# A nanobody against a Streptomycetaceae DDE family transposase

The target was a DDE family transposase from Streptomycetaceae, possibly a single domain of it.

Target sequence: MFAVELSFTVDRVGVPPSTETVEASVLRNGCGGRTRLEHLRVRRIAQAMFVVAFLAARTAGDASDFARRIGWQVSAELRHLQYIGQRVWTGDDF

Starting nanobody, numbered sequentially along the chain: QVQLQESGGGLVQAGGSLRLSCAASGNSITDYPVGWYRQAPGKEREFVAGIFLRFILYADSVKGRFTISRDNAKNTVYLQMNSLKPEDTAVYYCAARGFGETPRYWGQGTQVTVSS

In silico complex, binder last:
């Protein structure tokens, strides 16, 4: 199991999506393939939105690739939210 | 924000066990990734174990010997240390952080000394 943190910027103008809306979008886009989304937590901090996805994957690279695709799909699906990157958690992330 | 207090350190013989506690106040511990770190004299602080929700990670040097756990009702994270070795001697710190670039909140540290 891997933890991957997705980072988004939230537009200062307009009505950005709620954390619940982002969660639903990640769940919709987290289906299929060999990598499986087990659980997630969404948190907004100021003008950033973070998703920590818990992924059943063979390697960290597979987990990162899967998360990146979700990040782009979520950003394409939801207005006022721009995907900026992902990070697979290591000891430096606690 | 969150404040952390470690306890449970001490002197123990090799092969022995200790349980460290990291009691949190201010905020719920469930909202934070929490890690245990250790620092031996003359060495850099190193990661030992971390927990967030159902995700757990161990350093290779402690895997199979140490167990991290959380009690949400007591707002406390534990580190059960079994089969202790002299190289486990260090000051152990717990830390909590938010997401992104937020700084870690550190405890004061608790000394663990493993005699041969």
């Amino acid at each position: 199991m891997f933890a991957v943190e997705l980072s988004f910027t939230v537009d200062r103008v307009g009505v950005p999506p709620s954390t619940e809306t982002v969660e639903a979008s990640v769940l919709r886009n987290g289906c299929g393939g060999r990598t499986r989304l087990e659980h997630l937590r969404v948190r907004r901090i100021a003008q950033a939105m973070f998703v920590v996805a818990f992924l059943a994957a063979r390697t960290a690279g597979d987990a990162s690739d899967f998360a990146r695709r979700i990040g782009w799909q979520v950003s394409a699906e939801l207005r006022h939210l721009q995907y900026i990157g992902q990070r697979v958690w290591t000891g430096d992330d606690f | 924000q969150v404040q952390l207090q470690e306890s449970g350190g001490g002197l123990v013989q090799a092969g022995g066990s200790l349980r460290l506690s990291c009691a949190a106040s201010g905020n719920s511990i469930t909202d934070y990734p929490v890690g245990w770190y250790r620092q031996a004299p003359g060495k850099e602080r190193e990661f030992v174990a971390g927990i967030f929700l159902r995700f757990i990670l161990y350093a290779d040097s402690v895997k199979g010997r140490f167990t991290i756990s959380r009690d949400n009702a007591k707002n406390t994270v534990y580190l059960q240390m079994n089969s202790l070795k002299p190289e486990d001697t260090a000051v152990y710190y717990c830390a909590a952080r938010g997401f992104g670039e937020t700084p870690r909140y550190w405890g004061q540290g608790t000394q663990v000394t493993v005699s041969s």

All structures and binding effects here were predicted by computation, and none was measured.

## CDR2 and its neighbouring loops

Step 1 introduced Phe52Tyr, Phe55Ile and Gly100Tyr into the nanobody, and computed binding went down sharply. In the starting CDR2, Phe52 had rested against target Arg41, Val52, Phe54 and Trp89, while binder Phe55 had bridged the target's first three residues and its Phe54, Trp89 and Phe94. The variant could not be placed reliably, so no single mutation could be blamed. The starting design remained the incumbent.

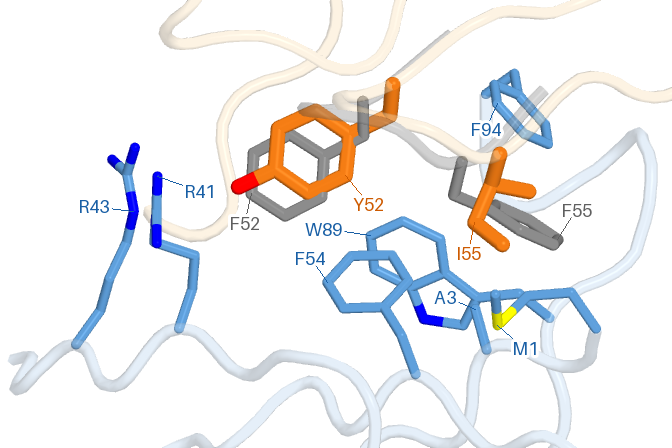
Phe55Ile and Phe52Tyr near target Arg41, Phe54, Trp89 and Phe94, with old side chains gray, new ones orange and target residues blue. Here and below, any dashes link polar atoms that lie close in one sampled model; the text goes by what most predictions agree on, which may be fewer bonds.

Step 2 paired Phe52Tyr with Phe99Leu and was predicted to boost binding. The tyrosine kept target Phe54 and Trp89 but gave up Arg41 and Val52. In CDR3, Leu99 stayed against target Arg43 and Val52 and traded Phe50 for Trp89. A smaller, branched side chain may have fitted these strands better, although neither mutation was tested alone. Both were carried forward.

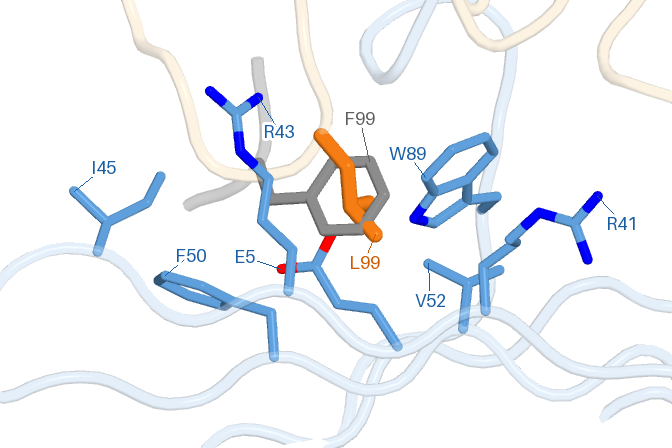
Phe99Leu among target Arg43, Phe50, Val52 and Trp89.

With Pro33His, Phe55Tyr and Arg97Tyr, step 3 was far inferior by the score. All three original residues had touched the target's terminal Phe94, and binder Arg97 had also hydrogen-bonded to the backbone of target Asp93. No dependable pose emerged, so crowding around the target's tail was only a guess at the cause.

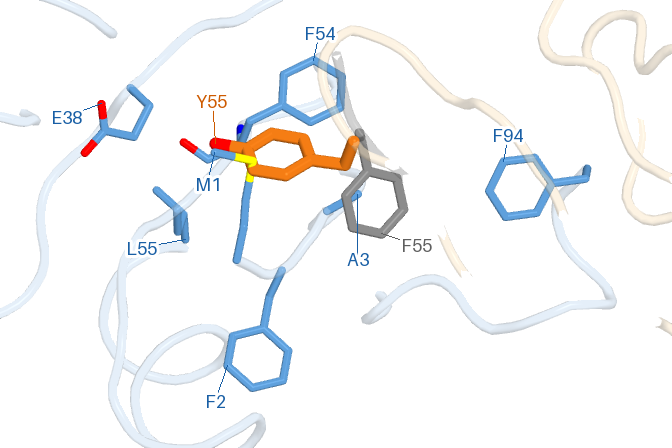
Phe55Tyr, with the variant laid onto the earlier design's pose, near target Met1, Phe54 and Phe94.

Tyr52His and Leu53Glu, in step 4, were predicted to destabilize the complex strongly. The histidine still lay against target Phe54 and Trp89. The glutamate kept the leucine's partners, target Arg41 and Phe54, adding His39 and a salt bridge to Arg41. These contacts did not explain the loss, though stripping water from two polar groups beside an aromatic patch may have been costly.

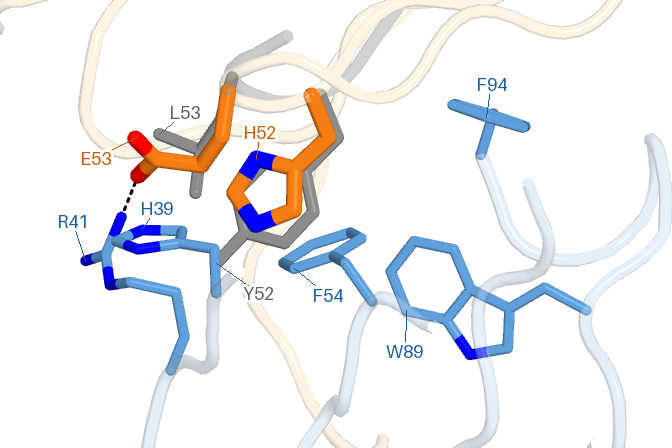
Tyr52His and Leu53Glu beside target His39, Arg41, Phe54 and Trp89.

Step 5 tried Ile51Tyr with Tyr52Leu, and computed binding fell steeply. Either residue at binder position 51 only grazed target Phe94. Leucine at 52 kept target Trp89 but lost Phe54, and binder Arg97 came away from target Phe94. The leucine may have been a poor substitute for a flat ring against this aromatic surface.

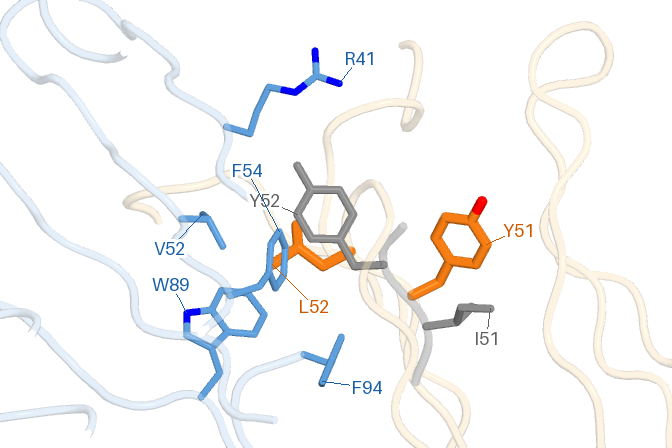
Tyr52Leu and Ile51Tyr with target Phe54, Trp89 and Phe94.

## Around the target's C-terminal tail

In step 6, Gly35Ala and Phe55Val were predicted to diminish binding greatly. The alanine met target Phe94, which the glycine had scarcely reached. The valine retained target Met1, Phe2, Ala3 and Phe54 but lost Trp89 and Phe94, apparently being too short to span the cluster. Gains elsewhere, including a salt bridge from binder Arg54 to target Glu38, did not compensate.

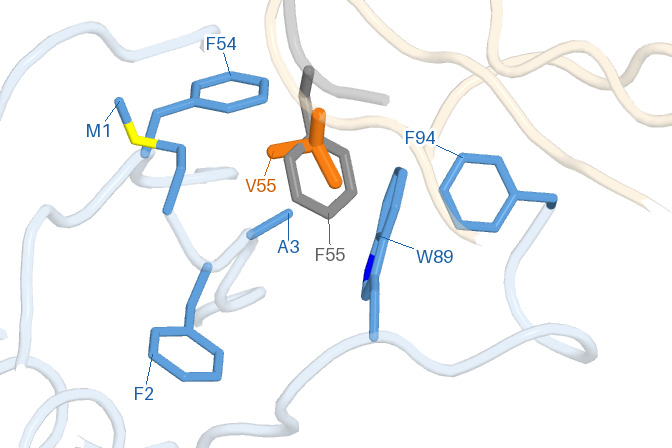
Phe55Val among target Met1, Phe2, Ala3, Phe54, Trp89 and Phe94.

Step 7, Gly35Lys with Arg54Lys, proved much inferior by the score. The glycine had sat just within reach of target Phe94, and the arginine had brushed target Glu38 and His39. The variant had no trustworthy placement. A long, charged side chain beside the target's terminal ring seemed the likelier problem, since the other exchange conserved charge.

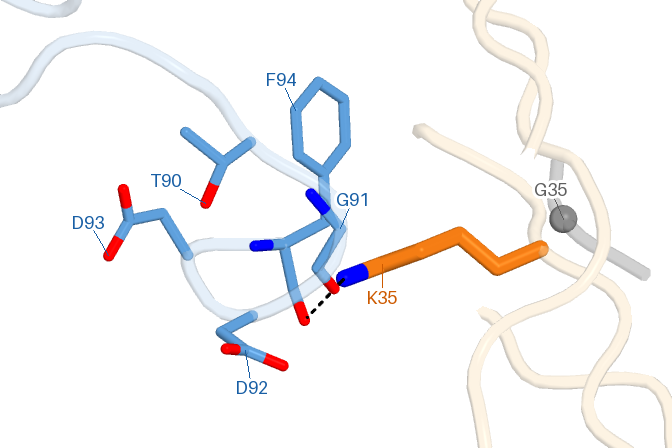
Gly35Lys beside the target's tail, Thr90 to Phe94.

Step 8 combined Asp31Leu, Pro33Tyr and Tyr52His, and computed binding dropped heavily. Binder Asp31 had formed a salt bridge with target Arg41, whereas the leucine found no lasting partner. Tyrosine at 33 preserved the proline's contacts with target Trp89 and Phe94. The histidine hydrogen-bonded to target Arg41 but left Trp89, so both lost charge pairing and lost aromatic packing could have contributed.

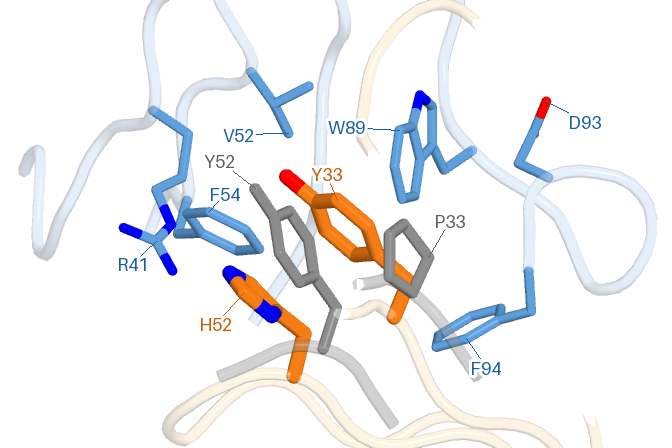
Pro33Tyr and Tyr52His near target Arg41, Phe54, Trp89 and Phe94.

## Along the target strand from His39 to Ile45

Step 9 brought in Arg54Pro, Gly98Leu and Pro103Glu, which together were predicted to stabilize the complex. Where the arginine had made only glancing contact, the proline settled against target Met1, His39 and Phe54. Binder Leu98 reached target Arg43 from a previously unengaged position, while binder residue 103 stayed off the interface. Binder Leu99 gained target Arg41, although binder Leu53 loosened from target Arg41 and Phe54. Added nonpolar packing plausibly explained the gain, and all three mutations entered the incumbent.

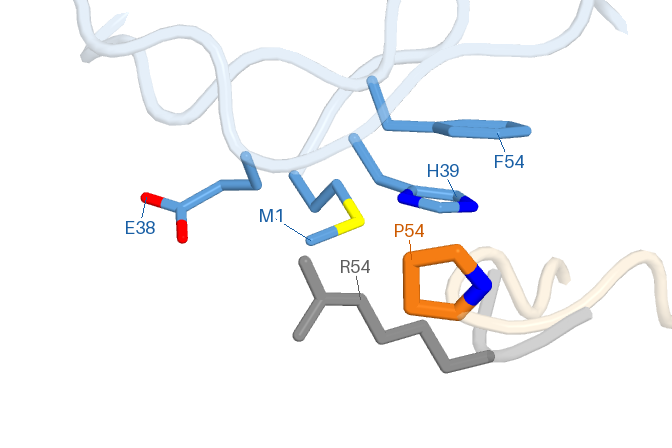
Arg54Pro with target Met1, Glu38, His39 and Phe54.

Tyr52Leu and Gly100Thr made step 10 inferior by the score. The leucine touched the same target residues as the incumbent's tyrosine, by then Arg41, Phe54 and Trp89. The threonine pressed against target Arg43, Ile45 and Phe50, where the glycine had hardly engaged. However, binder Leu98 left target Arg43, and binder Leu99 lost both target Phe50 and its backbone hydrogen bond to Arg43, suggesting a disturbed CDR3.

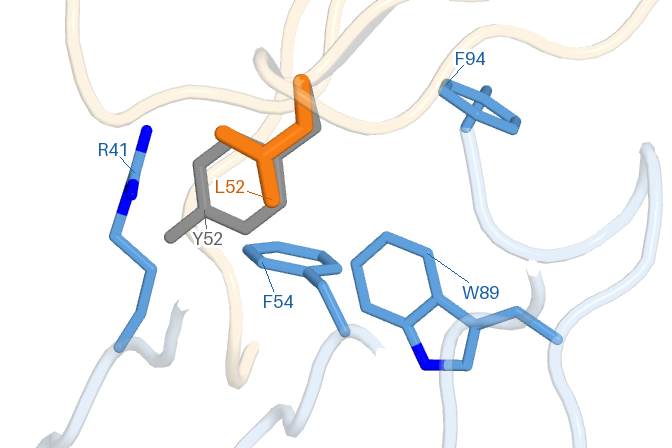
Tyr52Leu beside target Arg41, Phe54 and Trp89.

Step 11 made Pro33Ala and Leu53Val, and computed binding went up. The alanine retained the proline's packing against target Trp89 and Phe94. The valine replaced a marginal contact with a backbone hydrogen bond to target Arg41, and binder Thr30 gained one too. Binder Leu99 exchanged target Trp89 for Val42. The smaller residues may have let the loops settle around target Arg41, outweighing its new proximity to the positive binder Arg70 and the loss of binder Arg97's packing against the tail. This became the incumbent.

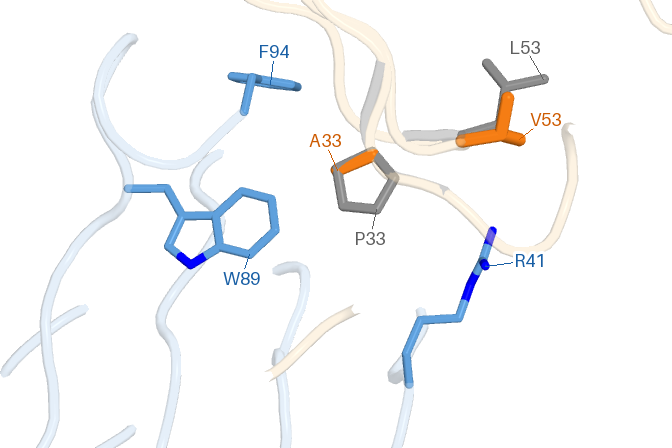
Pro33Ala and Leu53Val with target Arg41, Trp89 and Phe94.

Thr30Ser, Pro54Val and Arg104Lys, in step 12, left computed binding essentially unchanged. The valine covered target Met1, His39 and Phe54 as the proline had, and the lysine reproduced the arginine's hydrogen bonds to the backbone of target Asp92 and Phe94. Binder residues 30 and 53 lost their backbone bonds to target Arg41, so those appeared dispensable, perhaps offset by new packing from binder Val53. The incumbent stayed.

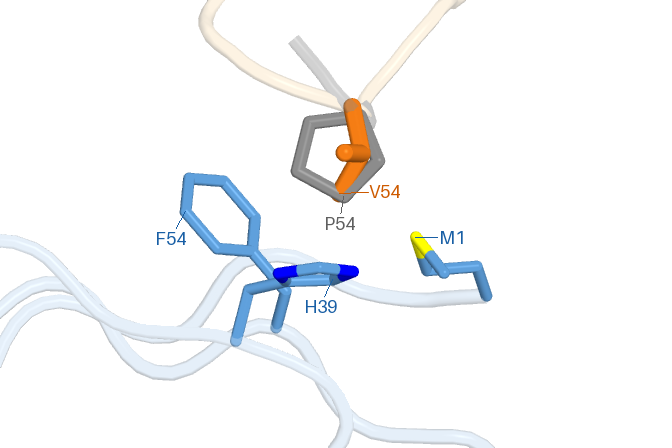
Pro54Val against target Met1, His39 and Phe54.

## The aromatic cluster and its rim

Step 13 tested Val34Lys and Ile51Leu and came out about level by the score. Both positions only skimmed target Phe94 before and after, which may be why even a charge was tolerated. Target Arg41 exchanged its bond with binder Thr30 for a salt bridge with binder Asp31. Neither mutation was kept.

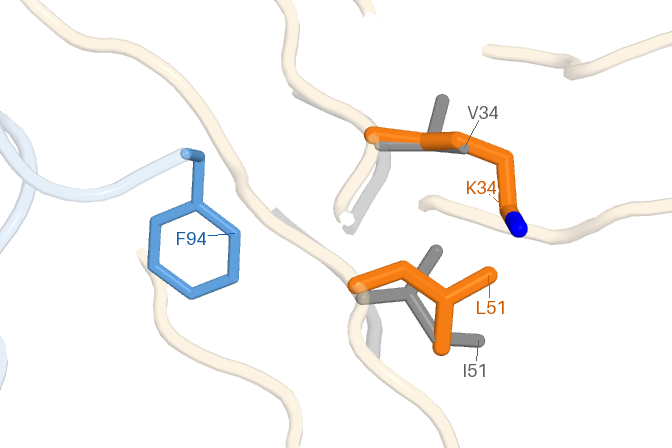
Val34Lys and Ile51Leu near target Phe94.

In step 14, Phe55Leu and Gly100His were predicted to destabilize the complex severely. The leucine held target Met1, Phe54 and Phe94 but relinquished Phe2, Ala3 and Trp89. The histidine firmed up the glycine's faint contacts with target Ile45 and Phe50 and hydrogen-bonded to Glu5, while binder Leu99 lost target Glu5 and Val42. Thinner coverage at binder position 55, a displaced CDR3, or both could have been responsible.

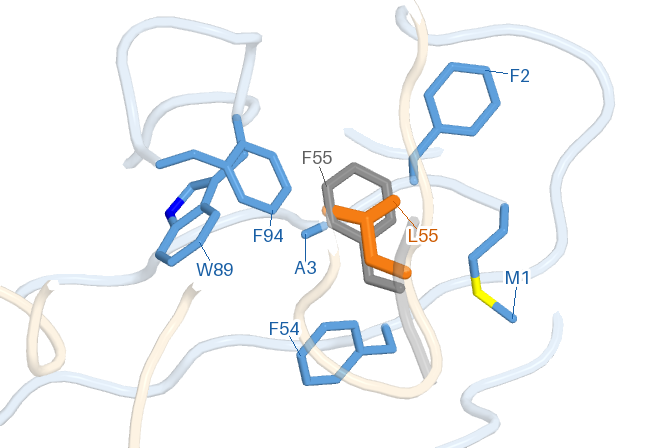
Phe55Leu among target Met1, Phe2, Ala3, Phe54, Trp89 and Phe94.

Step 15 repeated Tyr52Leu and Gly100Thr on the newer incumbent, and computed binding went far down. The leucine again kept the tyrosine's partners, but this time the threonine merely brushed target Arg43 and Ile45. Binder Ala33 lost target Trp89 as binder Leu99 gained it, and binder Thr30 lost its bond to target Arg41. These modest shifts did not account for so large a penalty.

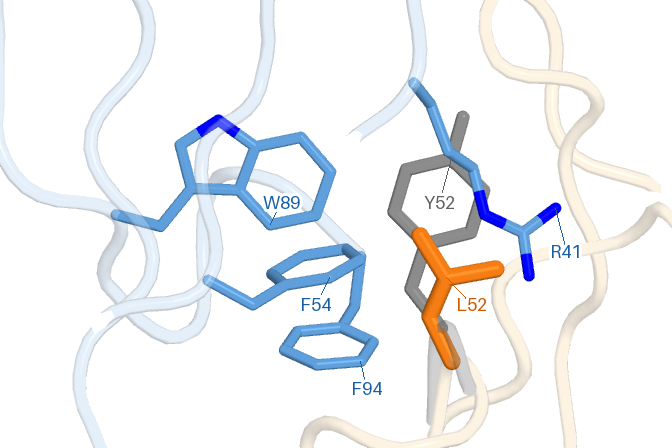
Tyr52Leu with target Arg41, Phe54, Trp89 and Phe94.

## CDR3 and the target's charged residues

Gly50Leu, Pro54Asn and Glu101Tyr, in step 16, were predicted to diminish binding substantially. The tyrosine touched target Ile45 but forfeited the glutamate's salt bridge to target Arg43, and the asparagine kept little of the proline's packing. The leucine reached target Phe94, which lost its backbone hydrogen bond from binder Tyr37 and its contact with binder Phe47. The added bulk may have pushed the tail off the framework.

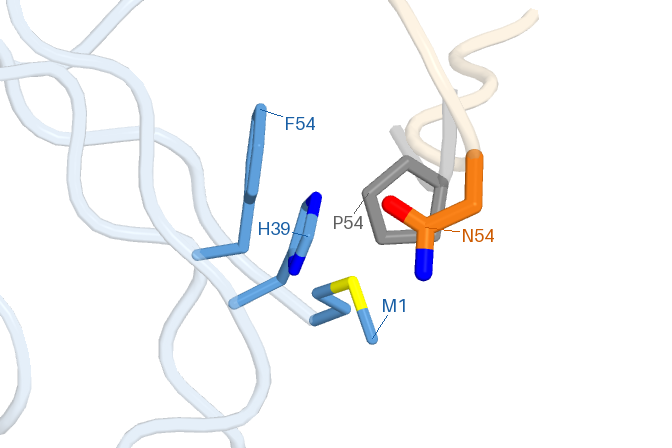
Pro54Asn beside target Met1, His39 and Phe54.

Step 17 combined Leu99Lys with Arg104Gly and was far inferior by the score. The lysine formed a salt bridge with target Glu5, but lay near the like-charged target Arg87 and lost much of the leucine's packing, along with its backbone bond to target Arg43. The glycine abandoned the arginine's hold on target Asp92 and Phe94, and binder Glu101 lost its salt bridge. Either mutation could have done the damage.

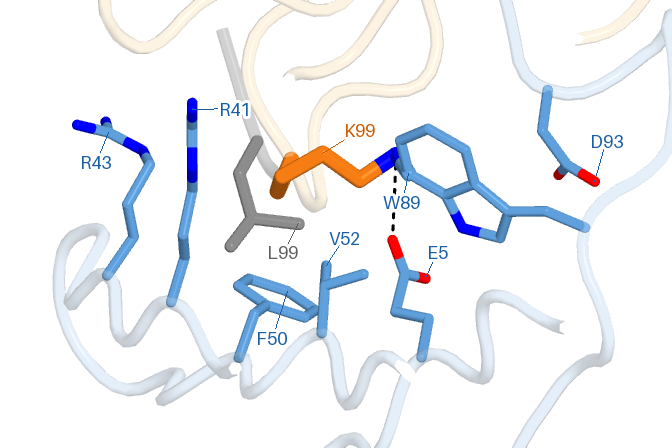
Leu99Lys among target Glu5, Arg43, Val52 and Trp89.

## What the target wants from a binder

The best design was the incumbent from step 11, far superior to the start by the score and with a confidently predicted interface. It carried Pro33Ala, Phe52Tyr, Leu53Val, Arg54Pro, Gly98Leu, Phe99Leu and Pro103Glu.

Final sequence: QVQLQESGGGLVQAGGSLRLSCAASGNSITDYAVGWYRQAPGKEREFVAGIYVPFILYADSVKGRFTISRDNAKNTVYLQMNSLKPEDTAVYYCAARLLGETERYWGQGTQVTVSS

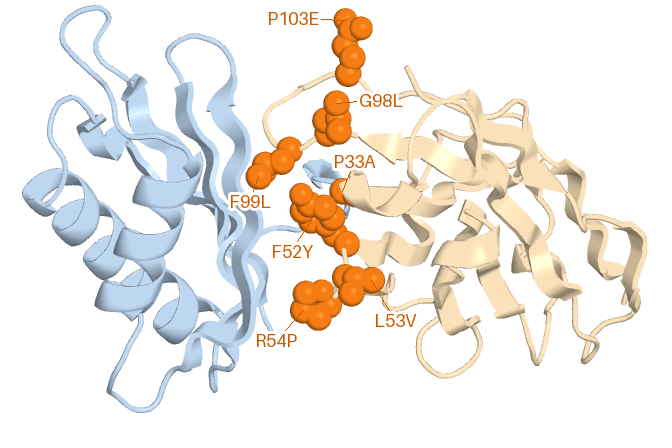
The whole final complex, with the target pale blue, the binder pale orange and side chains that differ from the start as orange spheres.

The predictions favored a largely nonpolar CDR2 over the target's N-terminus and its Phe54, Trp89 and Phe94. On the binder, that meant phenylalanine at 55, tyrosine at 52 and a compact proline or valine at 54. Along the target strand bearing Arg41 and Arg43, they favored binder Val53, Leu98 and Leu99, with binder Glu101 supplying a complementary charge. The target's tail was cradled by binder Ala33, Phe47 and Leu57, and its backbone was hydrogen-bonded by binder Tyr37, Arg97 and Arg104, with lysine also serving at 104.

The predictions disfavored replacing binder Phe55, putting histidine or leucine at 52, and enlarging the glycines at 35, 50 and 100. New salt bridges did not rescue variants that gave up nonpolar side chains or packing at the main contact sites. Because every step changed several residues, these preferences were inferred from combinations and were not established for any single mutation.